# Shaping a minibinder against a DUF3244 domain-containing protein

A phenylalanine in a loop near the end of the chain was the landmark of this binding site, offering both an aromatic ring and backbone groups for hydrogen bonding. It belonged to a DUF3244 domain-containing protein from Ornithobacterium rhinotracheale, and the sequence used may be a single domain of it. Every structure and binding effect described here was predicted by computation, not measured.

Target sequence: MKKNKFPHILGALFFAILLISCKNTVNSQDINMPLVINPEYRIYDTHGERGYEVSFTLKQKSPRPVAIVLNKIKQNLSDNDYQGKSYHFNVITHTKIKDYKIEVYNSTPNGLIYKDKDTYYLQPIFFNLKN

Starting binder, 63 residues: DIKLVYNTREAMINAAMSLFYELMRDDITREDMAEFKRFIERFSDEELRRLIRLLYQMLEAQQ

Predicted starting complex, target first:
Amino acid sequence: MKKNKFPHILGALFFAILLISCKNTVNSQDINMPLVINPEYRIYDTHGERGYEVSFTLKQKSPRPVAIVLNKIKQNLSDNDYQGKSYHFNVITHTKIKDYKIEVYNSTPNGLIYKDKDTYYLQPIFFNLKN
Amino acid sequence: DIKLVYNTREAMINAAMSLFYELMRDDITREDMAEFKRFIERFSDEELRRLIRLLYQMLEAQQ
């Protein structure tokens, strides 16, 4: 049952960012990441596999993400996961396939991971759950 | 550590939504997320950057 605290949470967040306005620390460092258009997923459970069927479009082809984090699952991306700017792939949460490793990240927000040289960058993305 | 990146206003709003969702996951509904989005869409770019830093710090503190 939802508790009616949500408006107070929003007010507290706004008040808190006013209090920290004098503590500008780090500029976001810029690799030029494409805008993610229509980030969506649905849950599937078929043929001994469970997971998320994910789709989104990047506004530009480069740079390409190297991994996705979705609901605490990290999965590497490959050339099979996209055509042009459009991505469509499954994030597997459970499978009977031996030797398939499911990488779990507990505190990492959902998003796309990019690599530039030796540095990894997370672009946090809110993926819309669909039926 | 993974460095966070959000280089446009649209990316900043989406990043704030992703971070807030992760922070509130067990207690938040789709309707709450839509209300959160409407609330932060009025923020300036600087306020959005501060919000993202705050939310990320709160997530790290949960560890």

The binder began as an extended segment followed by three helices. The extended segment paired backbone to backbone with the target's strand at Tyr120 and Leu122. The first helix lay against the target's Pro109, Pro124 and the landmark Phe126, while the second and third met a greasy target helix bearing Phe6, Leu10, Leu13, Phe14 and Ile17.

Each step made one or two changes to the reference, meaning the best binder so far, beginning with the starting design.

## 1. Leu19 to Ser and Glu46 to Asn

With Leu19 changed to Ser and Glu46 to Asn, the design came out far behind in the prediction. Leu19, in the first helix, had rested against the target's Pro109, whereas Glu46, in the third, had no consistent partner. The variant could not be placed reliably on the target. Losing a greasy cover for the proline ring was a plausible cause, though the two changes were not separated. Neither was kept.

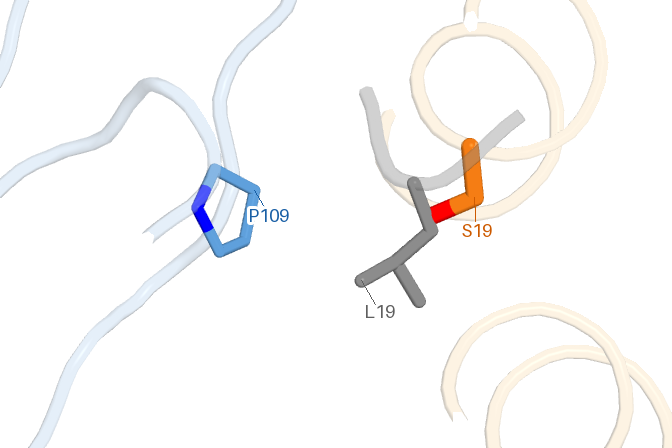
Leu19 to Ser beside the target's Pro109, with the old side chain in gray, the new one in orange and target residues in blue. Here and below, any dashes link polar atoms that lie close in one sampled model; only those that persist from model to model count as bonds in the text.

## 2. Phe36 to Ile and Leu55 to Asn

Changing Phe36 to Ile and Leu55 to Asn gave a far poorer predicted binder. From the second and third helices, the old side chains had touched the target's Leu10 and Leu13 respectively. Again no trustworthy complex emerged. A smaller side chain and a polar one may together have covered the target's hydrophobic helix poorly, and both were dropped.

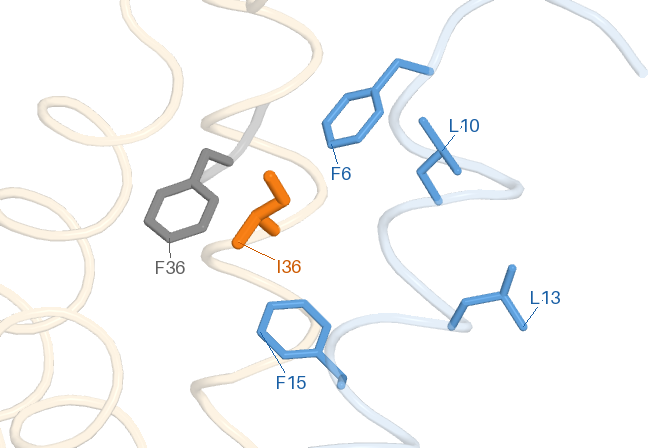
Phe36 to Ile with the target's Phe6, Leu10 and Leu13.

## 3. Arg30 to Lys

Arg30 to Lys left the ranking about level. This second-helix arginine had donated a hydrogen bond to the backbone of the target's Leu129, and lysine, also long and positive, did the same. The binder's Arg50 gained contact with the target's Ile17 to no evident benefit. The reference stayed as it was.

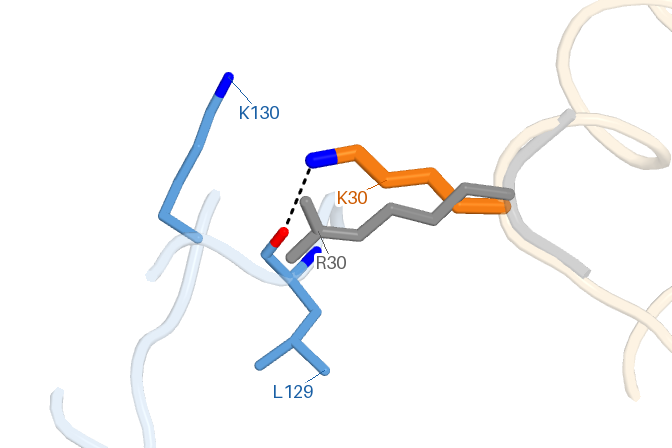
Arg30 to Lys near the target's Leu129 and Lys130.

## 4. Ala11 to Gln

The design with Ala11 changed to Gln ranked far higher. From the first helix, alanine had only grazed the target's Leu35 and Gln123. Glutamine reached further and hydrogen-bonded to the backbone of the target's Met33, which suggested that this loop had room for a polar partner. Nearby, the binder's Asn7 gained a bond to the backbone of the target's Ile31. This became the reference.

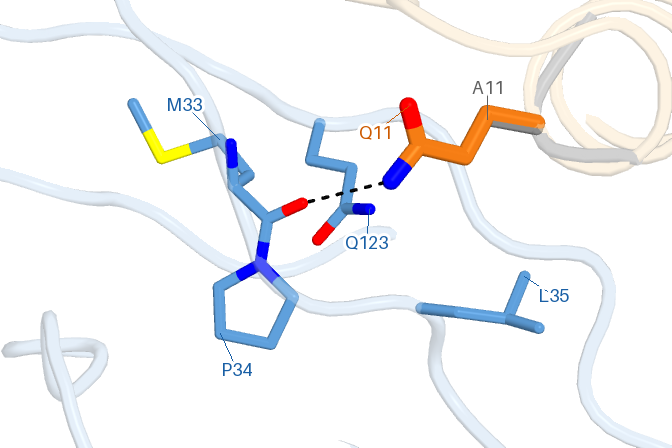
Ala11 to Gln among the target's Met33, Pro34, Leu35 and Gln123.

## 5. Leu23 to Ile and Asp32 to Glu

Leu23 to Ile together with Asp32 to Glu made no clear difference in the prediction. Position 23, in the first helix, lacked a regular target contact with either side chain. In the second helix, Glu32 leaned on the target's Phe6 just as aspartate had. The binder's Ile28 also reached that ring, but its Asp27 lost a backbone bond to the target's Met1. The pair was not adopted.

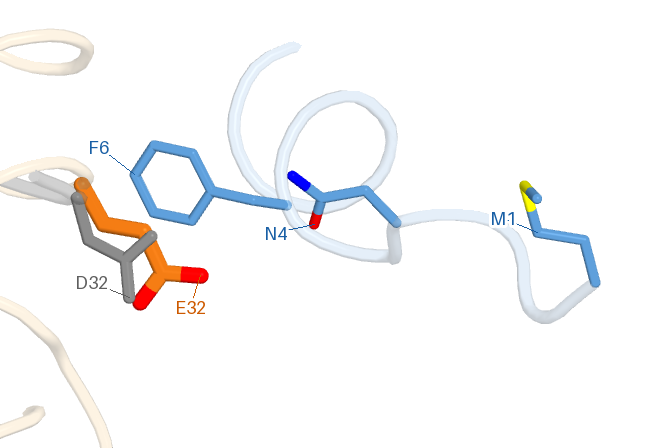
Asp32 to Glu near the target's Met1, Asn4 and Phe6.

## 6. Phe36 to Leu and Leu51 to Trp

Phe36 to Leu and Leu51 to Trp put the design far behind in the prediction. Leu36 gave up the phenylalanine's contact with the target's Leu10 and only brushed Leu13. In the third helix, Trp51 met the target's Leu13 instead of Ile17. The binder shifted, and its Asn14 lost a bond to the backbone of the target's Phe126. Both replacements were hydrophobic, so shape was the likely problem. They were discarded.

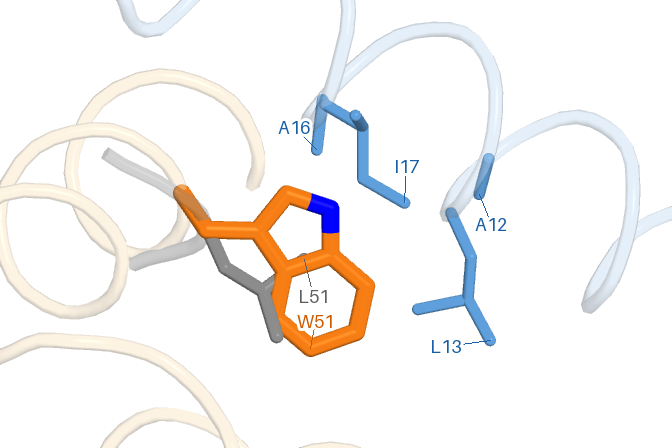
Leu51 to Trp beside the target's Ala12, Leu13, Ala16 and Ile17.

## 7. Arg30 to Gln and Asp32 to Glu

Combining Arg30 to Gln with Asp32 to Glu produced a better predicted binder. Gln30 lost the hydrogen bond to the target's Leu129 and hardly reached that residue. Glu32 stayed against the target's Phe6, joined again by the binder's Ile28, while the bond from the binder's Asn14 to the target's Phe126 disappeared.

These contacts did not explain the gain. Glu32 had brought none in step 5, which hinted at Gln30 or the combination, but neither change was tested alone. Both entered the reference.

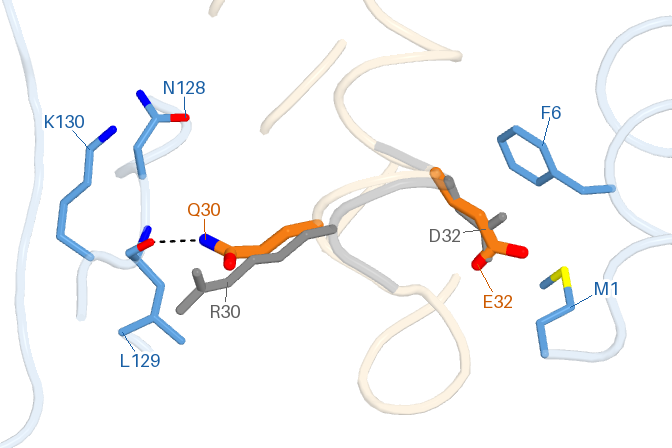
Arg30 to Gln and Asp32 to Glu with the target's Met1, Phe6, Asn128, Leu129 and Lys130.

## 8. Ile40 to Ala

After Ile40 was changed to Ala, the design ranked much as before. Neither side chain at this second-helix position engaged the target consistently, which probably explained the tolerance. Contacts shuffled elsewhere, including a return of the bond from the binder's Asn14 to the target's Phe126. The reference kept isoleucine.

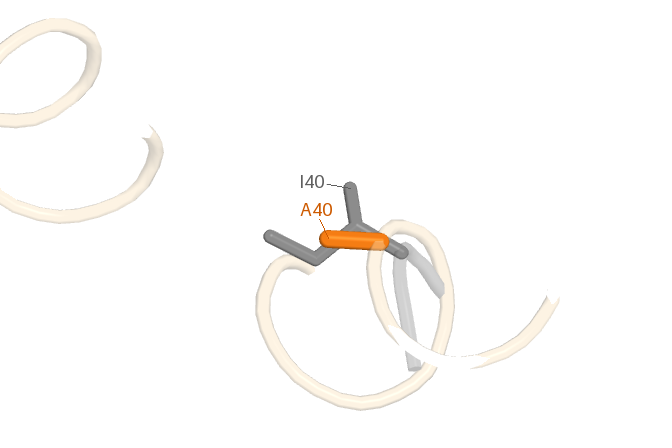
Ile40 to Ala, with no target residue close enough to be drawn.

## 9. Gln11 to His

Gln11 to His ranked far lower. Histidine preserved the bond to the backbone of the target's Met33, and even added contact with Leu35 and a hydrogen bond to Gln123. The binder's Ile2 lost touch with the target's Ile113, but the contacts offered little to account for so large a drop. Perhaps a rigid ring fitted less comfortably than a flexible amide. Gln11 stayed.

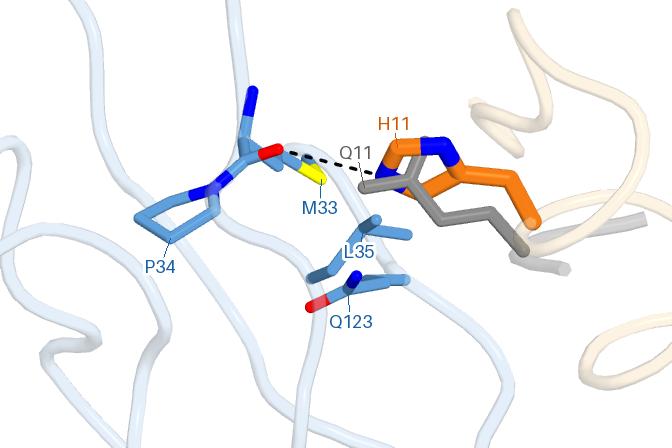
Gln11 to His among the target's Met33, Pro34, Leu35 and Gln123.

## 10. Ser18 to Gly

Changing Ser18 to Gly gave a poorer predicted binder. In the middle of the first helix, serine had hydrogen-bonded to the backbones of the target's Asn110 and Ile125 while nestling against Pro124 and Ile125. Glycine made only glancing contact with Ile125 and Phe126, and the salt bridge from the binder's Glu22 to the target's Lys72 also vanished. The missing hydroxyl probably mattered, as might glycine's tendency to loosen helices. Serine was retained.

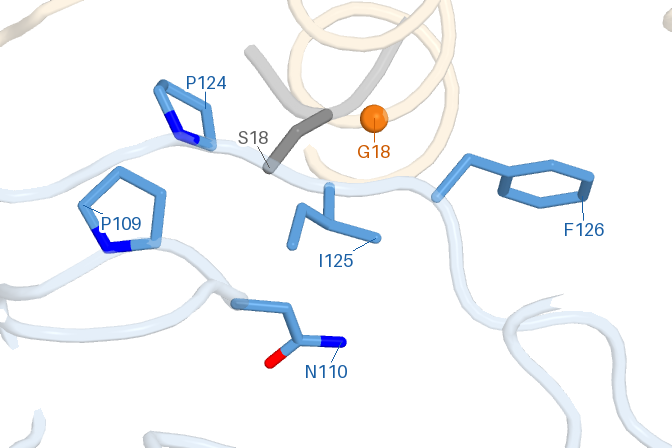
Ser18 to Gly with the target's Pro109, Asn110, Pro124, Ile125 and Phe126.

## 11. Glu10 to Leu and Met17 to Asn

The variant with Glu10 changed to Leu and Met17 to Asn came out far behind in the prediction. Both first-helix positions kept their target partners, Leu35 for position 10 and Phe126 for position 17, so the contacts alone did not explain the result. A short, polar asparagine may have covered the aromatic ring less well than methionine, although losing the glutamate could also have been responsible. Neither change survived.

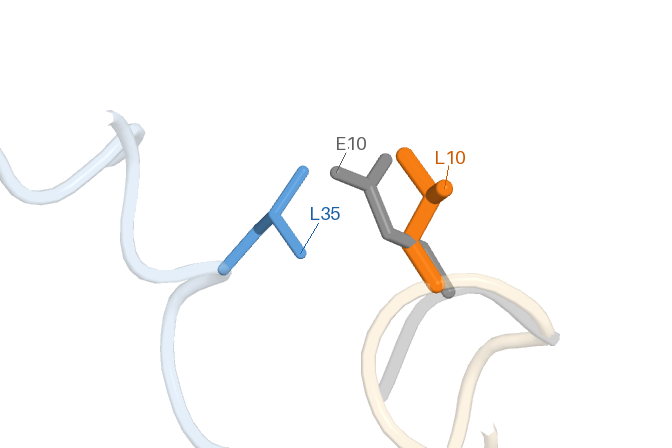
Glu10 to Leu beside the target's Leu35.

## 12. Gln11 to Ser

With Gln11 changed to Ser, the design was a far poorer predicted binder. Serine lost the bond to the backbone of the target's Met33 and merely skimmed Gln123. Alanine and serine both appeared too short, while histidine had reached the loop and still fared badly. The position therefore seemed to need glutamine's particular mix of reach, shape and polarity, and the reference kept it.

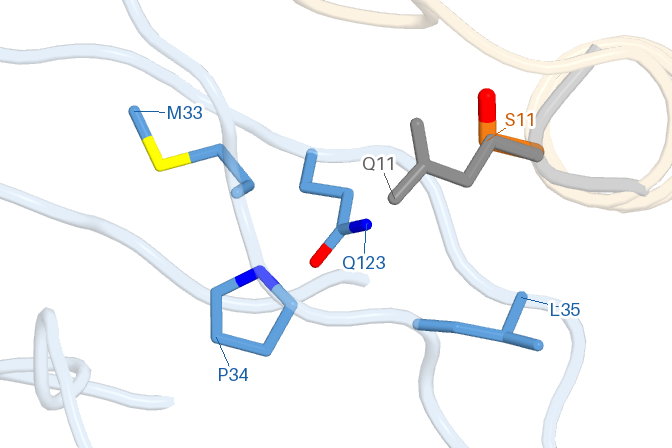
Gln11 to Ser among the target's Met33, Pro34, Leu35 and Gln123.

## 13. Asn14 to Gln and Leu19 to Ile

Asn14 to Gln with Leu19 to Ile came out ahead in the prediction. In the reference, Asn14 had only loosely touched the target's Val36 and the stretch from Pro124 to Phe126. Glutamine, one carbon longer, restored the hydrogen bond to the Phe126 backbone. Ile19 kept a hydrophobic surface against the target's Pro109, which the binder's Tyr56 and Leu59 now also reached. Either change could have helped, and both were carried into the new reference.

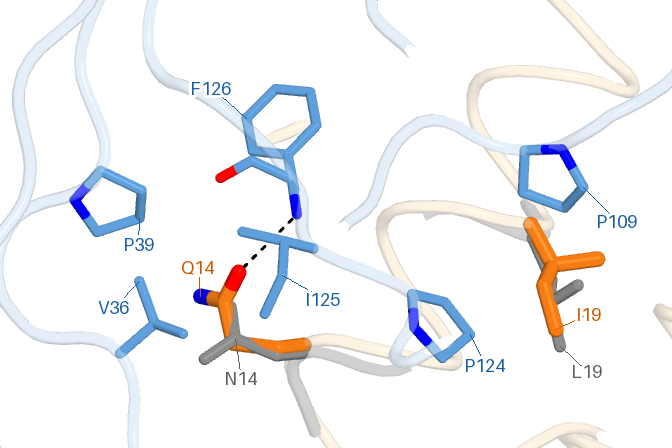
Asn14 to Gln and Leu19 to Ile with the target's Val36, Pro109, Pro124, Ile125 and Phe126.

## 14. Ala15 to Asn and Ser18 to Thr

Changing Ala15 to Asn and Ser18 to Thr sent the design far down the ranking. Both small first-helix residues had sat against the target's Pro124, with serine also bonding to the target's backbone. The variant had no dependable placement, so new contacts could not be read. Threonine retained a hydroxyl, but both replacements added bulk and may have crowded a close fit. The pair was rejected.

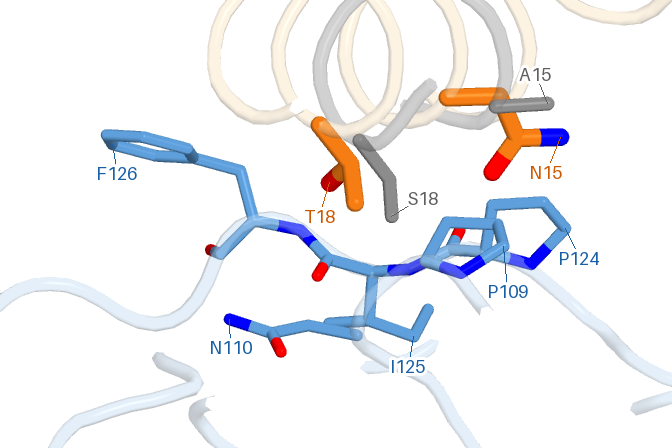
Ala15 to Asn and Ser18 to Thr with the target's Pro109, Asn110, Pro124, Ile125 and Phe126.

## 15. Glu32 to Gln and Glu35 to Asp

Glu32 to Gln and Glu35 to Asp left the design neither ahead nor behind in the prediction. Gln32 kept glutamate's contacts with the target's Met1 and Phe6 and added a bond to the Met1 backbone. One turn along the second helix, Asp35 still touched the target's Phe6. A negative charge at position 32 thus seemed unnecessary. The reference was unchanged.

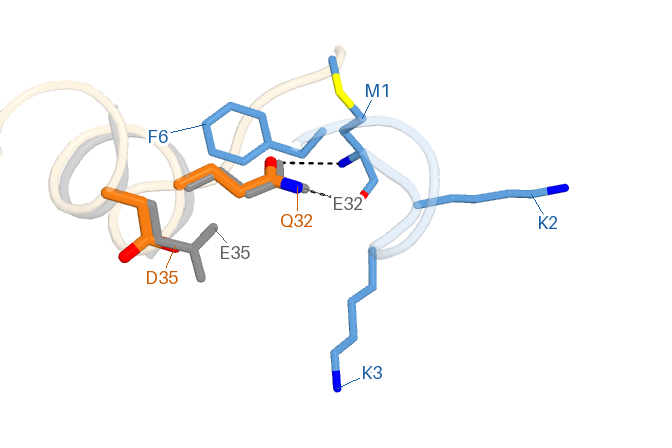
Glu32 to Gln and Glu35 to Asp near the target's Met1, Lys2, Lys3 and Phe6.

## 16. Tyr21 to Phe and Arg50 to Lys

The ranking held roughly steady with Tyr21 changed to Phe and Arg50 to Lys. In the first helix, Phe21 met the target's Phe126 as tyrosine had, suggesting that the hydroxyl was dispensable. Arg50, in the third helix, had lain against the target's Ile17 and Ile20. Lysine kept Ile17, touched Cys22 and bonded to the Ile20 backbone. These conservative changes were not taken forward.

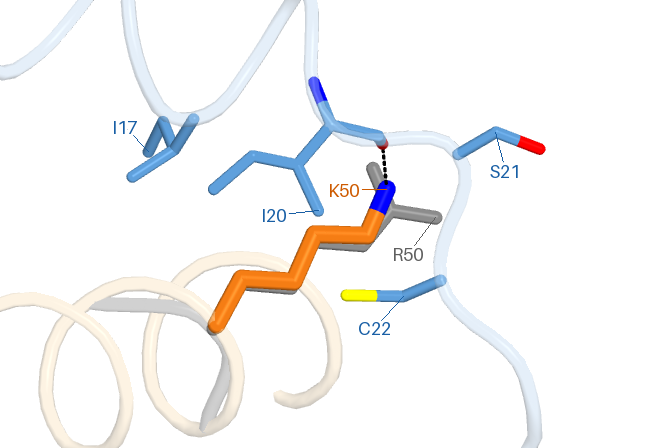
Arg50 to Lys beside the target's Ile17, Ile20, Ser21 and Cys22.

## 17. Glu32 to His and Leu55 to Lys

Glu32 to His plus Leu55 to Lys ranked about even with the reference. His32 no longer held the target's Met1 or Phe6, Lys55 left the target's Leu13, and neighboring binder residues also lost contacts with Phe6 and Leu13. These contacts apparently contributed little. Tolerance of a charged residue at position 55 also made Phe36 the likelier source of the loss in step 2, without proving it. The reference stood.

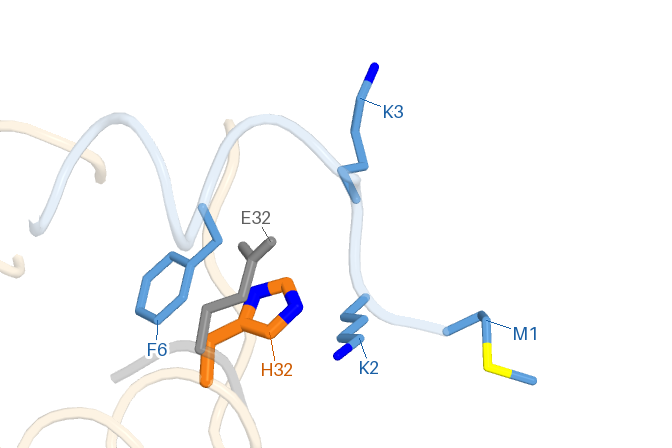
Glu32 to His near the target's Met1, Lys2, Lys3 and Phe6.

## The resulting design

The best design was the reference from step 13, which carried Ala11 to Gln, Asn14 to Gln, Leu19 to Ile, Arg30 to Gln and Asp32 to Glu. It ranked far higher than the start, and its interface was predicted with confidence.

Final binder: DIKLVYNTREQMIQAAMSIFYELMRDDITQEEMAEFKRFIERFSDEELRRLIRLLYQMLEAQQ

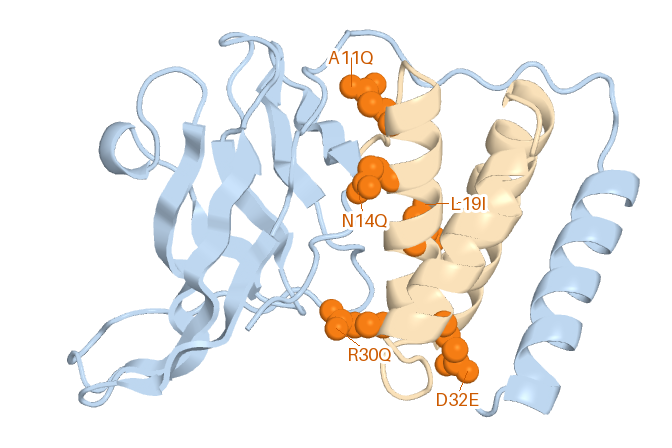
The whole final complex, with the target in pale blue, the binder in pale orange and side chains that differ from the start as orange spheres.

## What the predictions favored against this target

The clearest preferences lay along the binder's first helix. The predictions favored glutamine at position 11, bonding to the backbone of the target's Met33 and Pro34, over alanine, serine or histidine. They favored serine over glycine at position 18, where its hydroxyl met the backbone of the target's Asn110 and Ile125.

Paired changes gave less certain support for a small residue at 15 against the target's Pro124 and a hydrophobic one at 19 against Pro109. Around the target's Phe126, they pointed to glutamine at 14 for the backbone and methionine at 17 for the ring, with either tyrosine or phenylalanine at 21.

Against the target's greasy helix, the predictions favored keeping the binder's Phe36 and Leu51, though neither was changed alone. Binder positions 23, 32, 35, 40, 50 and 55 tolerated substitution, and position 30 did not need its hydrogen bond. The strand pairing by binder residues 3 and 5 persisted in the final design, but those residues were never varied.

The changes to avoid, by these predictions, were added bulk at 15 and 18, short polar replacements at 17 and 19, and reshaping of the hydrophobic pair at 36 and 51. Extra contacts alone did not make a better predicted binder.